# Editing a nanobody against a PqqD family protein

The target is a PqqD family protein from Bacteroidales: MRKRQGFVLRSVCGEQFLIAEGEENIDFGNLVSMNESSVFLWNSIADGQEFTVDTLVDTLLSEYDVPYDKAREDAEDLCNDMLRGGVIVE

The starting nanobody, numbered sequentially along its chain: EVQLVESGGGLVQAGGSLRLFCAASGFDSDYIIMAWLRQAPGKRREWVALIFRNGGIEYADSVKDRFTISRDNAKNTVSLQMNSLKPEDTAIYFCARQKYHQRALWGQGTQVTVSS

The two are predicted to dock like this:
């Protein structure tokens, strides 16, 4: 998986989302919501870097004190959400 | 599994009012957004009102000052007061819920028809 260009983090009512740069309308249903750890993971991936669920799991385990099963579940959910939202590509 | 159920739709004359209700079947306090959306025949589904877990509220320009979203956390319900209804407001209205890193959960929808 790789990051698609042109997405930025935007805060709306105290919650963070990945939104296409210059987009003014909220596209509910394809909205990629970002908590603190997802923001960390997003920023840990360089533009053009290939990554996998395992890449994200390793990054989570290195930075956060969480069980492997939790880290894997969260990484899988985030990847699925980012693919659905079109912010990453296979 | 949490299920969302809309009610309060119906037929109303232009200029009239309706109040929609969305009830969650099951306990779920772990959402970031509750929303009302609508889909008119032959059109894309569009959001009309959002309420965030922290109480923040957003309205689409087309319904601003006419629609009011509200939440009752004790009853696990969200409602949409729709005033000054226009024929253009005719649609199926859906409630939806968003959590971190999950697909939005959608209700079945309720029909609102505004006659001229």

All structures and binding effects here are computed and await experimental testing.

## Step 1: H101Y

With H101Y in CDR3, the nanobody is expected to be a weaker binder. Neither version settles into a reliable pose, so contacts cannot explain the loss. The starting design remains the current lead.

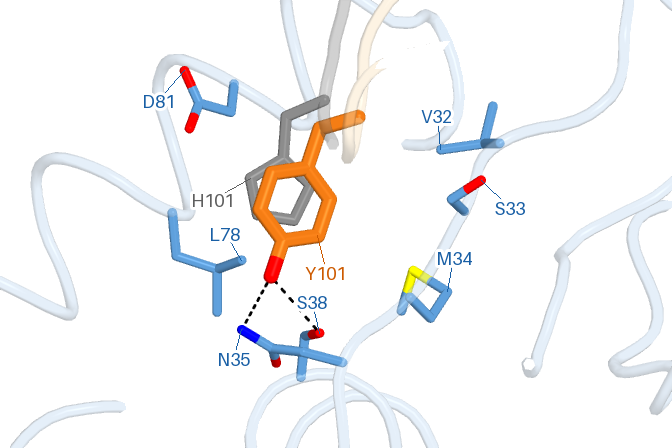
H101Y near target S33, N35, S38 and D81, with the old binder laid onto the new pose (old side chain gray, new orange, target residues blue). Here and below, any dashes link polar atoms that lie close in one sampled model; the text follows the consensus of the predictions, so the two can differ.

## Step 2: K99W

K99W, also in CDR3, leaves predicted binding about the same. A large aromatic replaces a positive charge, but the placement stays uncertain and the edit is not kept.

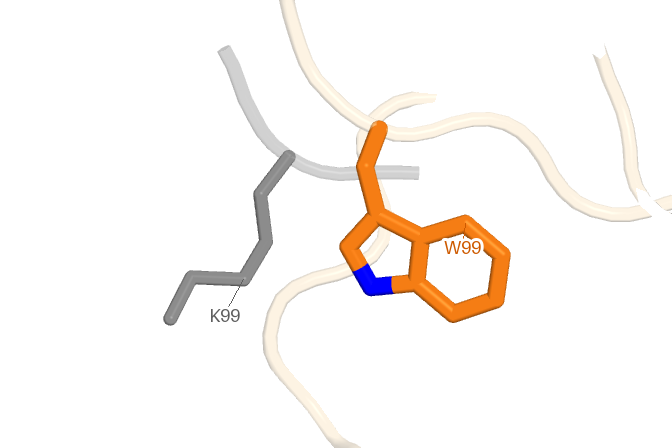
K99W, with no target residue close enough to draw.

## Step 3: Y100L

The CDR3 edit Y100L is expected to weaken binding and is dropped. Leucine lacks tyrosine's ring and hydroxyl, though without a dependable pose neither loss can be tied to a contact.

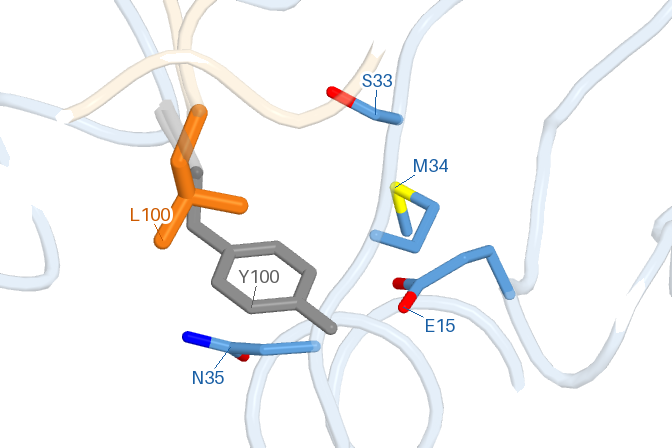
Y100L beside target E15, S33, M34 and N35.

## Step 4: N54D and K99Q

Combining N54D in CDR2 with K99Q in CDR3 gives a weaker predicted binder. Both make the nanobody more negative, which may not suit an acidic target, but the pose is too uncertain to test that idea. Neither is kept.

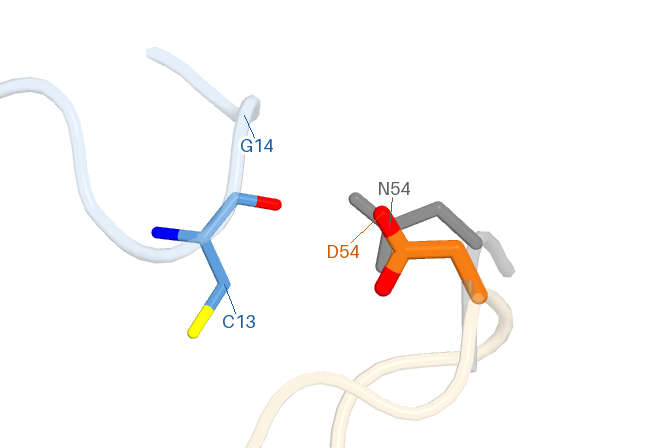
N54D beside target C13 and G14.

## Step 5: I32V

I32V in CDR1 is expected to make a stronger binder, and it becomes the current lead. A credible pose now emerges, with binder V32 against E15 and F17 on a target strand. Valine is one carbon smaller than isoleucine and may fit this spot more easily.

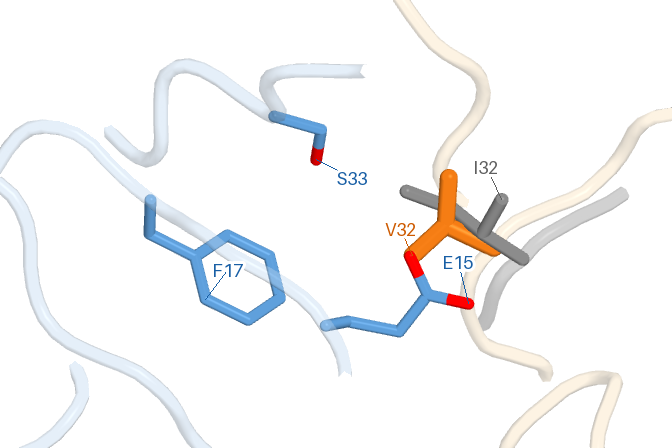
I32V beside target E15, F17 and S33.

## Step 6: R53K and Y100F

R53K in CDR2, together with Y100F, is expected to bind more weakly, so both are discarded. In the current lead, binder R53 only grazes target E15, while Y100 hydrogen bonds to E15 and rests on the target's S33, M34 and N35 loop. The variant has no reliable pose. Losing the tyrosine hydroxyl is a plausible cause, but R53K could contribute.

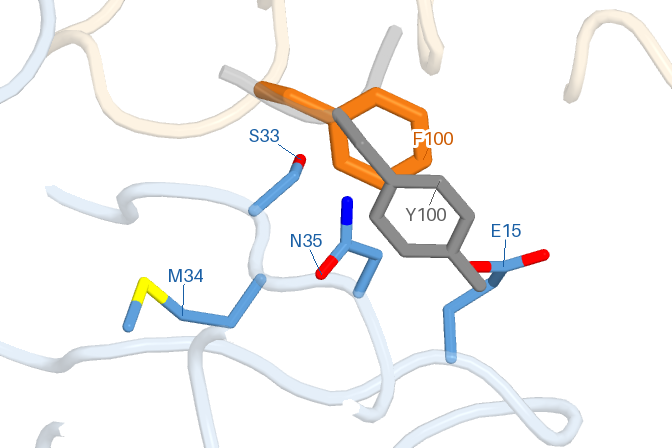
Y100F beside target E15, S33, M34 and N35.

## Step 7: A96W and K99L

The CDR3 pair A96W and K99L is expected to be a far weaker binder and is rejected. Binder A96 lies against target F28, and K99 just brushes target S33; after the edits, the pose becomes uncertain. Tryptophan probably crowds the space F28 occupies, although the pairing prevents a firm attribution.

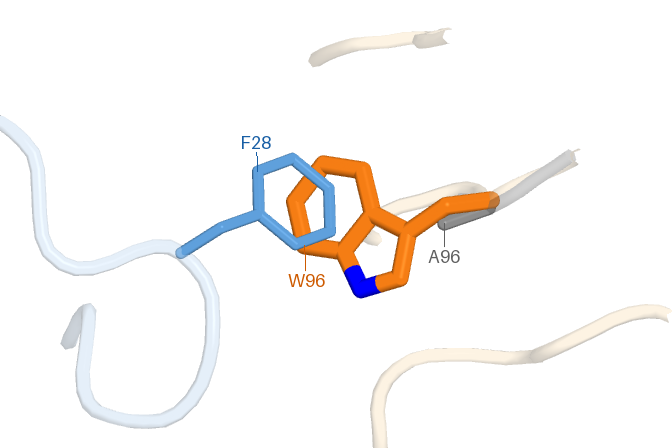
A96W beside target F28, with the variant laid onto the earlier design's pose.

## Step 8: F52Y

Predicted binding weakens with F52Y in CDR2, so phenylalanine stays. Binder F52 nestles among target V12, C13, E15 and F17, whereas the tyrosine variant cannot be placed reliably. The added hydroxyl may lack room or a hydrogen-bonding partner in this largely nonpolar patch.

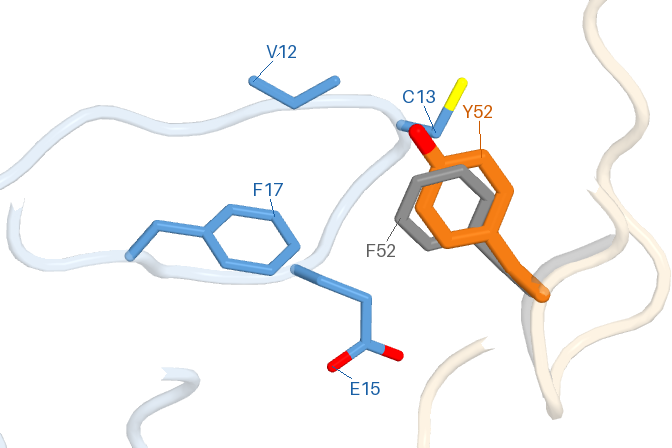
F52Y among target V12, C13, E15 and F17.

## Step 9: E58K and Q98L

E58K in CDR2 and Q98L in CDR3 are expected to give a far stronger binder, the new current lead. Where binder E58 touched target C13, K58 also reaches V12. Binder Q98 lay against target F28, and L98 now meets L31. Nearby, the backbone of binder K99 gains a hydrogen bond to target S33.

Lysine's long hydrocarbon stem and leucine's branched side chain both seem suited to these nonpolar neighbors. This step alone cannot divide the credit.

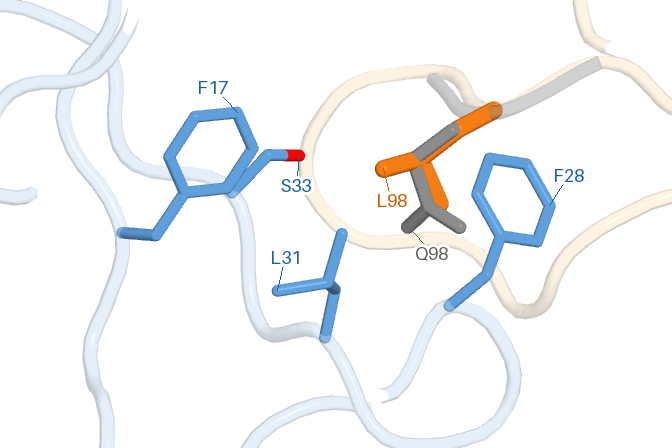
Q98L near target F17, F28, L31 and S33.

## Step 10: L50M and G56A

A stronger binder is expected from L50M and G56A, both in CDR2, and the pair joins the current lead. Binder M50 keeps leucine's contact with target F28, while A56 sits against target C13, which glycine scarcely reached. The new methyl group may fill a small gap, and flexible methionine may fit the ring better; their separate effects are unknown.

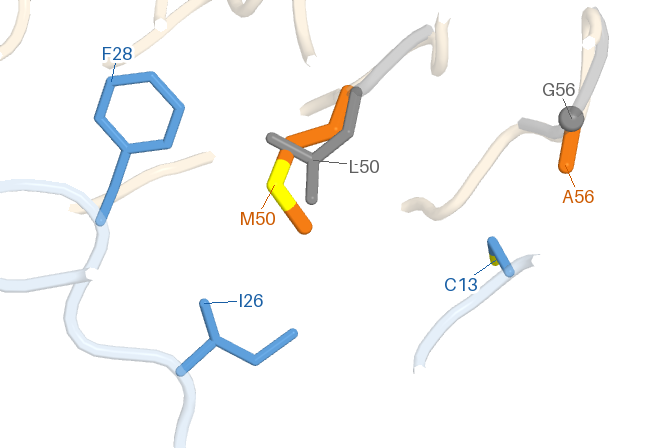
L50M and G56A near target C13, I26 and F28.

## Step 11: K58E

Reverting with K58E is expected to make a far weaker binder, so lysine stays. Binder E58 retains target C13 but loses V12. This single edit shows that position 58 matters in the current lead, and suggests it supplied some of the gain in step 9. Lysine's reach may help, as may its charge, though no salt bridge is seen.

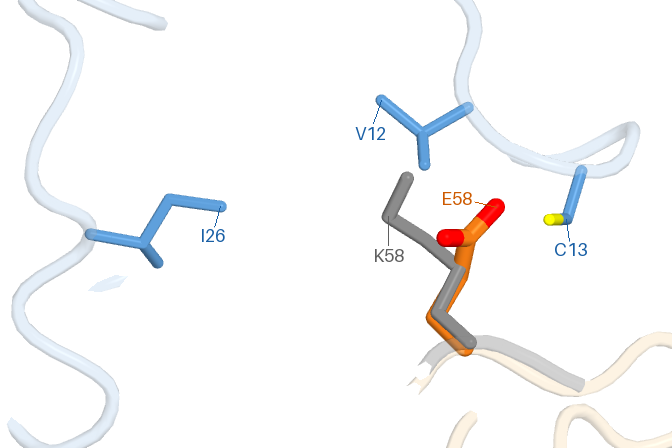
K58E near target V12, C13 and I26.

## Step 12: V32L and Q102H

V32L with Q102H in CDR3 yields a weaker predicted binder and is set aside. Binder L32 keeps target E15 and F17 but loses valine's contact with S33. Binder H102 leans on target D77, whereas glutamine skimmed D81. The backbone hydrogen bond to target S33 passes from binder K99 to H101, hinting that CDR3 has moved. A preference for a small residue at 32 would fit step 5, but is not isolated here.

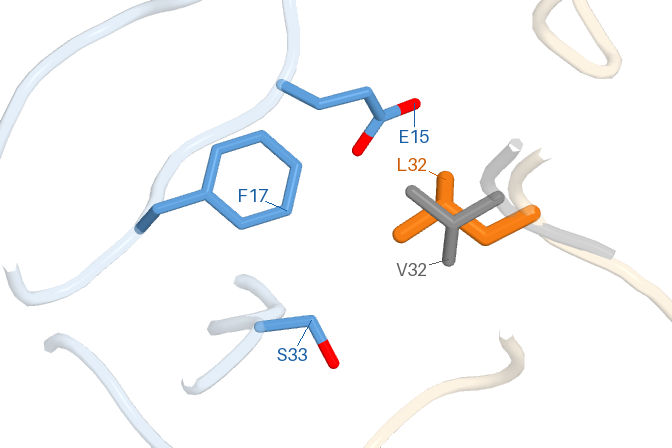
V32L beside target E15, F17 and S33.

## Step 13: Y100R

With Y100R, the design is expected to be a far weaker binder, and the current lead stands. Arginine keeps only target N35, giving up tyrosine's hydrogen bond to E15 and its packing on S33 and M34. Binder K99 loses its backbone bond to target S33, and H101 leaves target S38 while gaining a hydrogen bond to D81. Tyrosine appears to hold neighboring CDR3 residues in place.

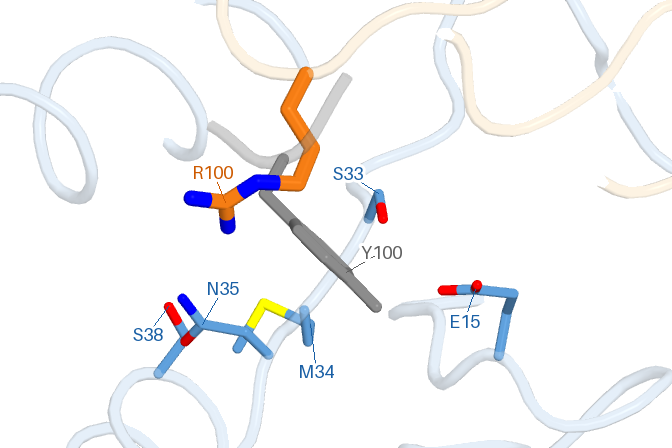
Y100R near target E15, S33, M34, N35 and S38.

## Step 14: A35F and H101Y

A35F in CDR1 plus H101Y is expected to weaken binding greatly; neither is carried forward. In the current lead, binder A35 touches target F28, and H101 hydrogen bonds to target S38 while packing against the helical residues S38, D77 and L78. The variant has no trustworthy pose. Either larger side chain could crowd its site, and H101Y alone was already unfavorable in step 1.

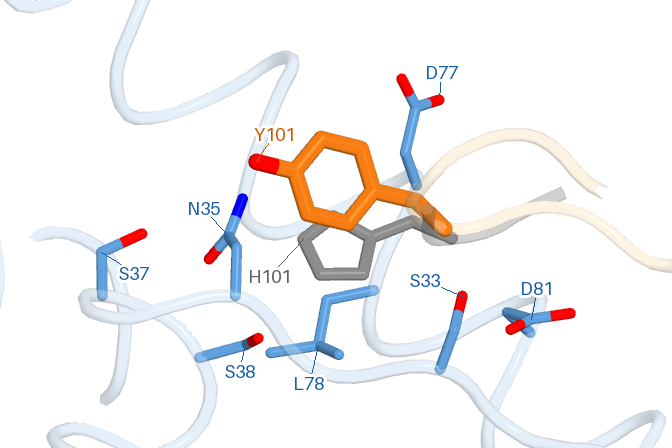
H101Y near target S38, D77, L78 and D81, with the variant laid onto the earlier design's pose.

## Step 15: I33L

I33L in CDR1 is expected to produce a weaker binder and is not adopted. Binder I33 spans target F17 and F28, but leucine reaches only F28. The two side chains are isomers, so the branch position probably decides whether both rings are contacted.

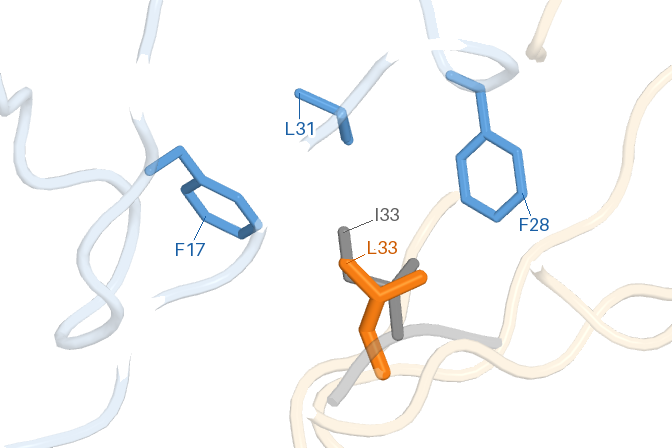
I33L near target F17, F28 and L31.

## Step 16: Y100R and Q102G

Pairing Y100R with Q102G is expected to give a far weaker binder, leaving the current lead in place. This time binder R100 forms a salt bridge with target E15 and a hydrogen bond to S33. The G102 backbone bonds to target D81 and R84, and binder H101 also bonds to D81.

Yet tyrosine's packing is gone, along with the links from binder K99 to target S33 and from H101 to S38. The new polar contacts apparently cannot repay those losses.

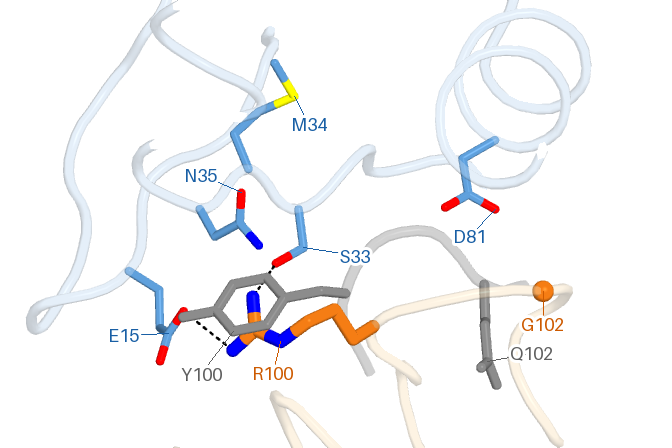
Y100R and Q102G near target E15, S33, M34, N35 and D81.

## Step 17: I33K

A far weaker binder is expected from I33K, which is discarded. Binder K33 trades packing on target F17 and F28 for a salt bridge to E15 and a hydrogen bond to S33, and the pose shifts.

Binder W47 gains target V12, L98 gains F17, and H101 makes a backbone bond with S33. However, binder V32 loses target E15, and both A35 and L37 lose F28. Placing a charge here seems to disrupt the nonpolar core of the interface.

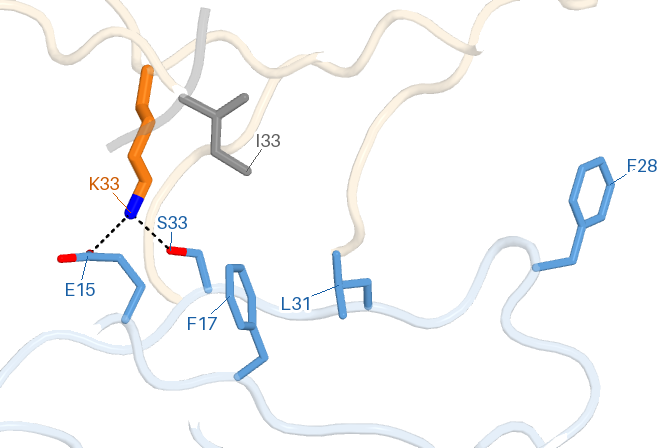
I33K near target E15, F17, F28, L31 and S33.

## Step 18: L98I and Y100F

L98I with Y100F is expected to be a far weaker binder, so neither is kept. Binder I98 contacts target F28 and L31, as leucine does in the current lead, and F100 still covers target S33, M34 and N35. What disappears is the hydrogen bond to target E15 and binder K99's backbone bond to S33. As in step 6, the missing hydroxyl is a suspect, though isoleucine's shape may also matter.

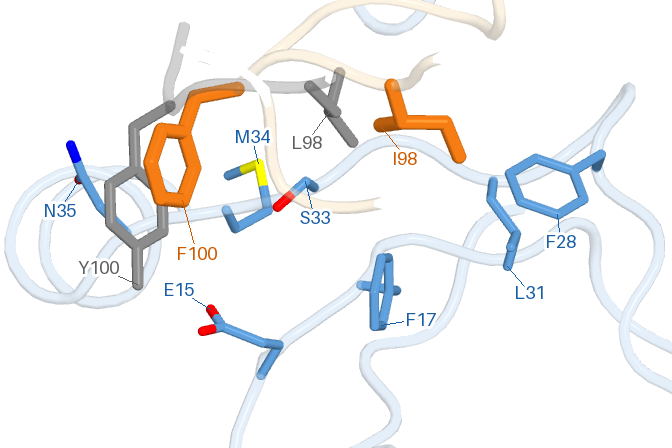
L98I and Y100F near target E15, F28, L31, S33, M34 and N35.

## The resulting design

The best design overall comes from step 10 and carries I32V, L50M, G56A, E58K and Q98L. It is expected to be a far stronger binder than the start, with moderate confidence in the modeled interface.

Its sequence: EVQLVESGGGLVQAGGSLRLFCAASGFDSDYVIMAWLRQAPGKRREWVAMIFRNGAIKYADSVKDRFTISRDNAKNTVSLQMNSLKPEDTAIYFCARLKYHQRALWGQGTQVTVSS

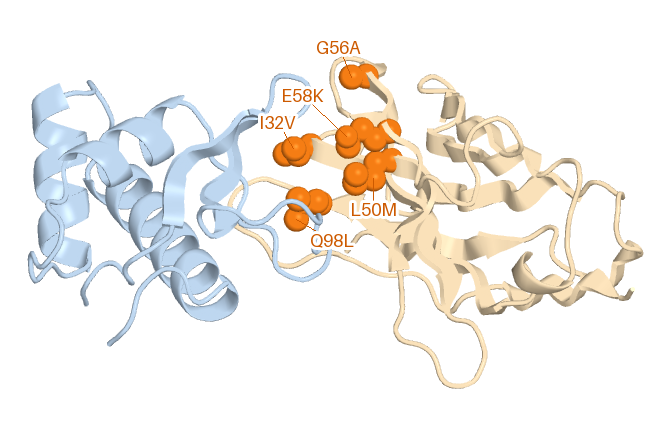
The final complex, with the target pale blue, the binder pale orange and side chains that differ from the start as orange spheres.

## What this target wants from a binder

The predictions favor a nonpolar cradle for target F28, built from binder I33, A35, L37, M50, A96, L98, A104 and W106. Isoleucine suits position 33, where it also reaches target F17. Positions 35 and 96 probably need to stay small, although bulky replacements were tried only in pairs.

Along target V12 to F17, the models favor binder V32, an unhydroxylated ring at F52 and lysine at 58, with A56 against target C13. Polar contacts surround this packing: binder R53 forms a salt bridge with target E15, while N54 and W47 bond to the backbones of target C13 and I26, respectively.

In CDR3, the predictions favor Y100, whose ring covers target S33 to N35 while its hydroxyl reaches E15, and H101 against the target helices. The K99 backbone bond to target S33 accompanies the best designs.

They disfavor a negative charge at binder position 58, added bulk around target F28, and trading close packing at binder positions 33 or 100 for a salt bridge.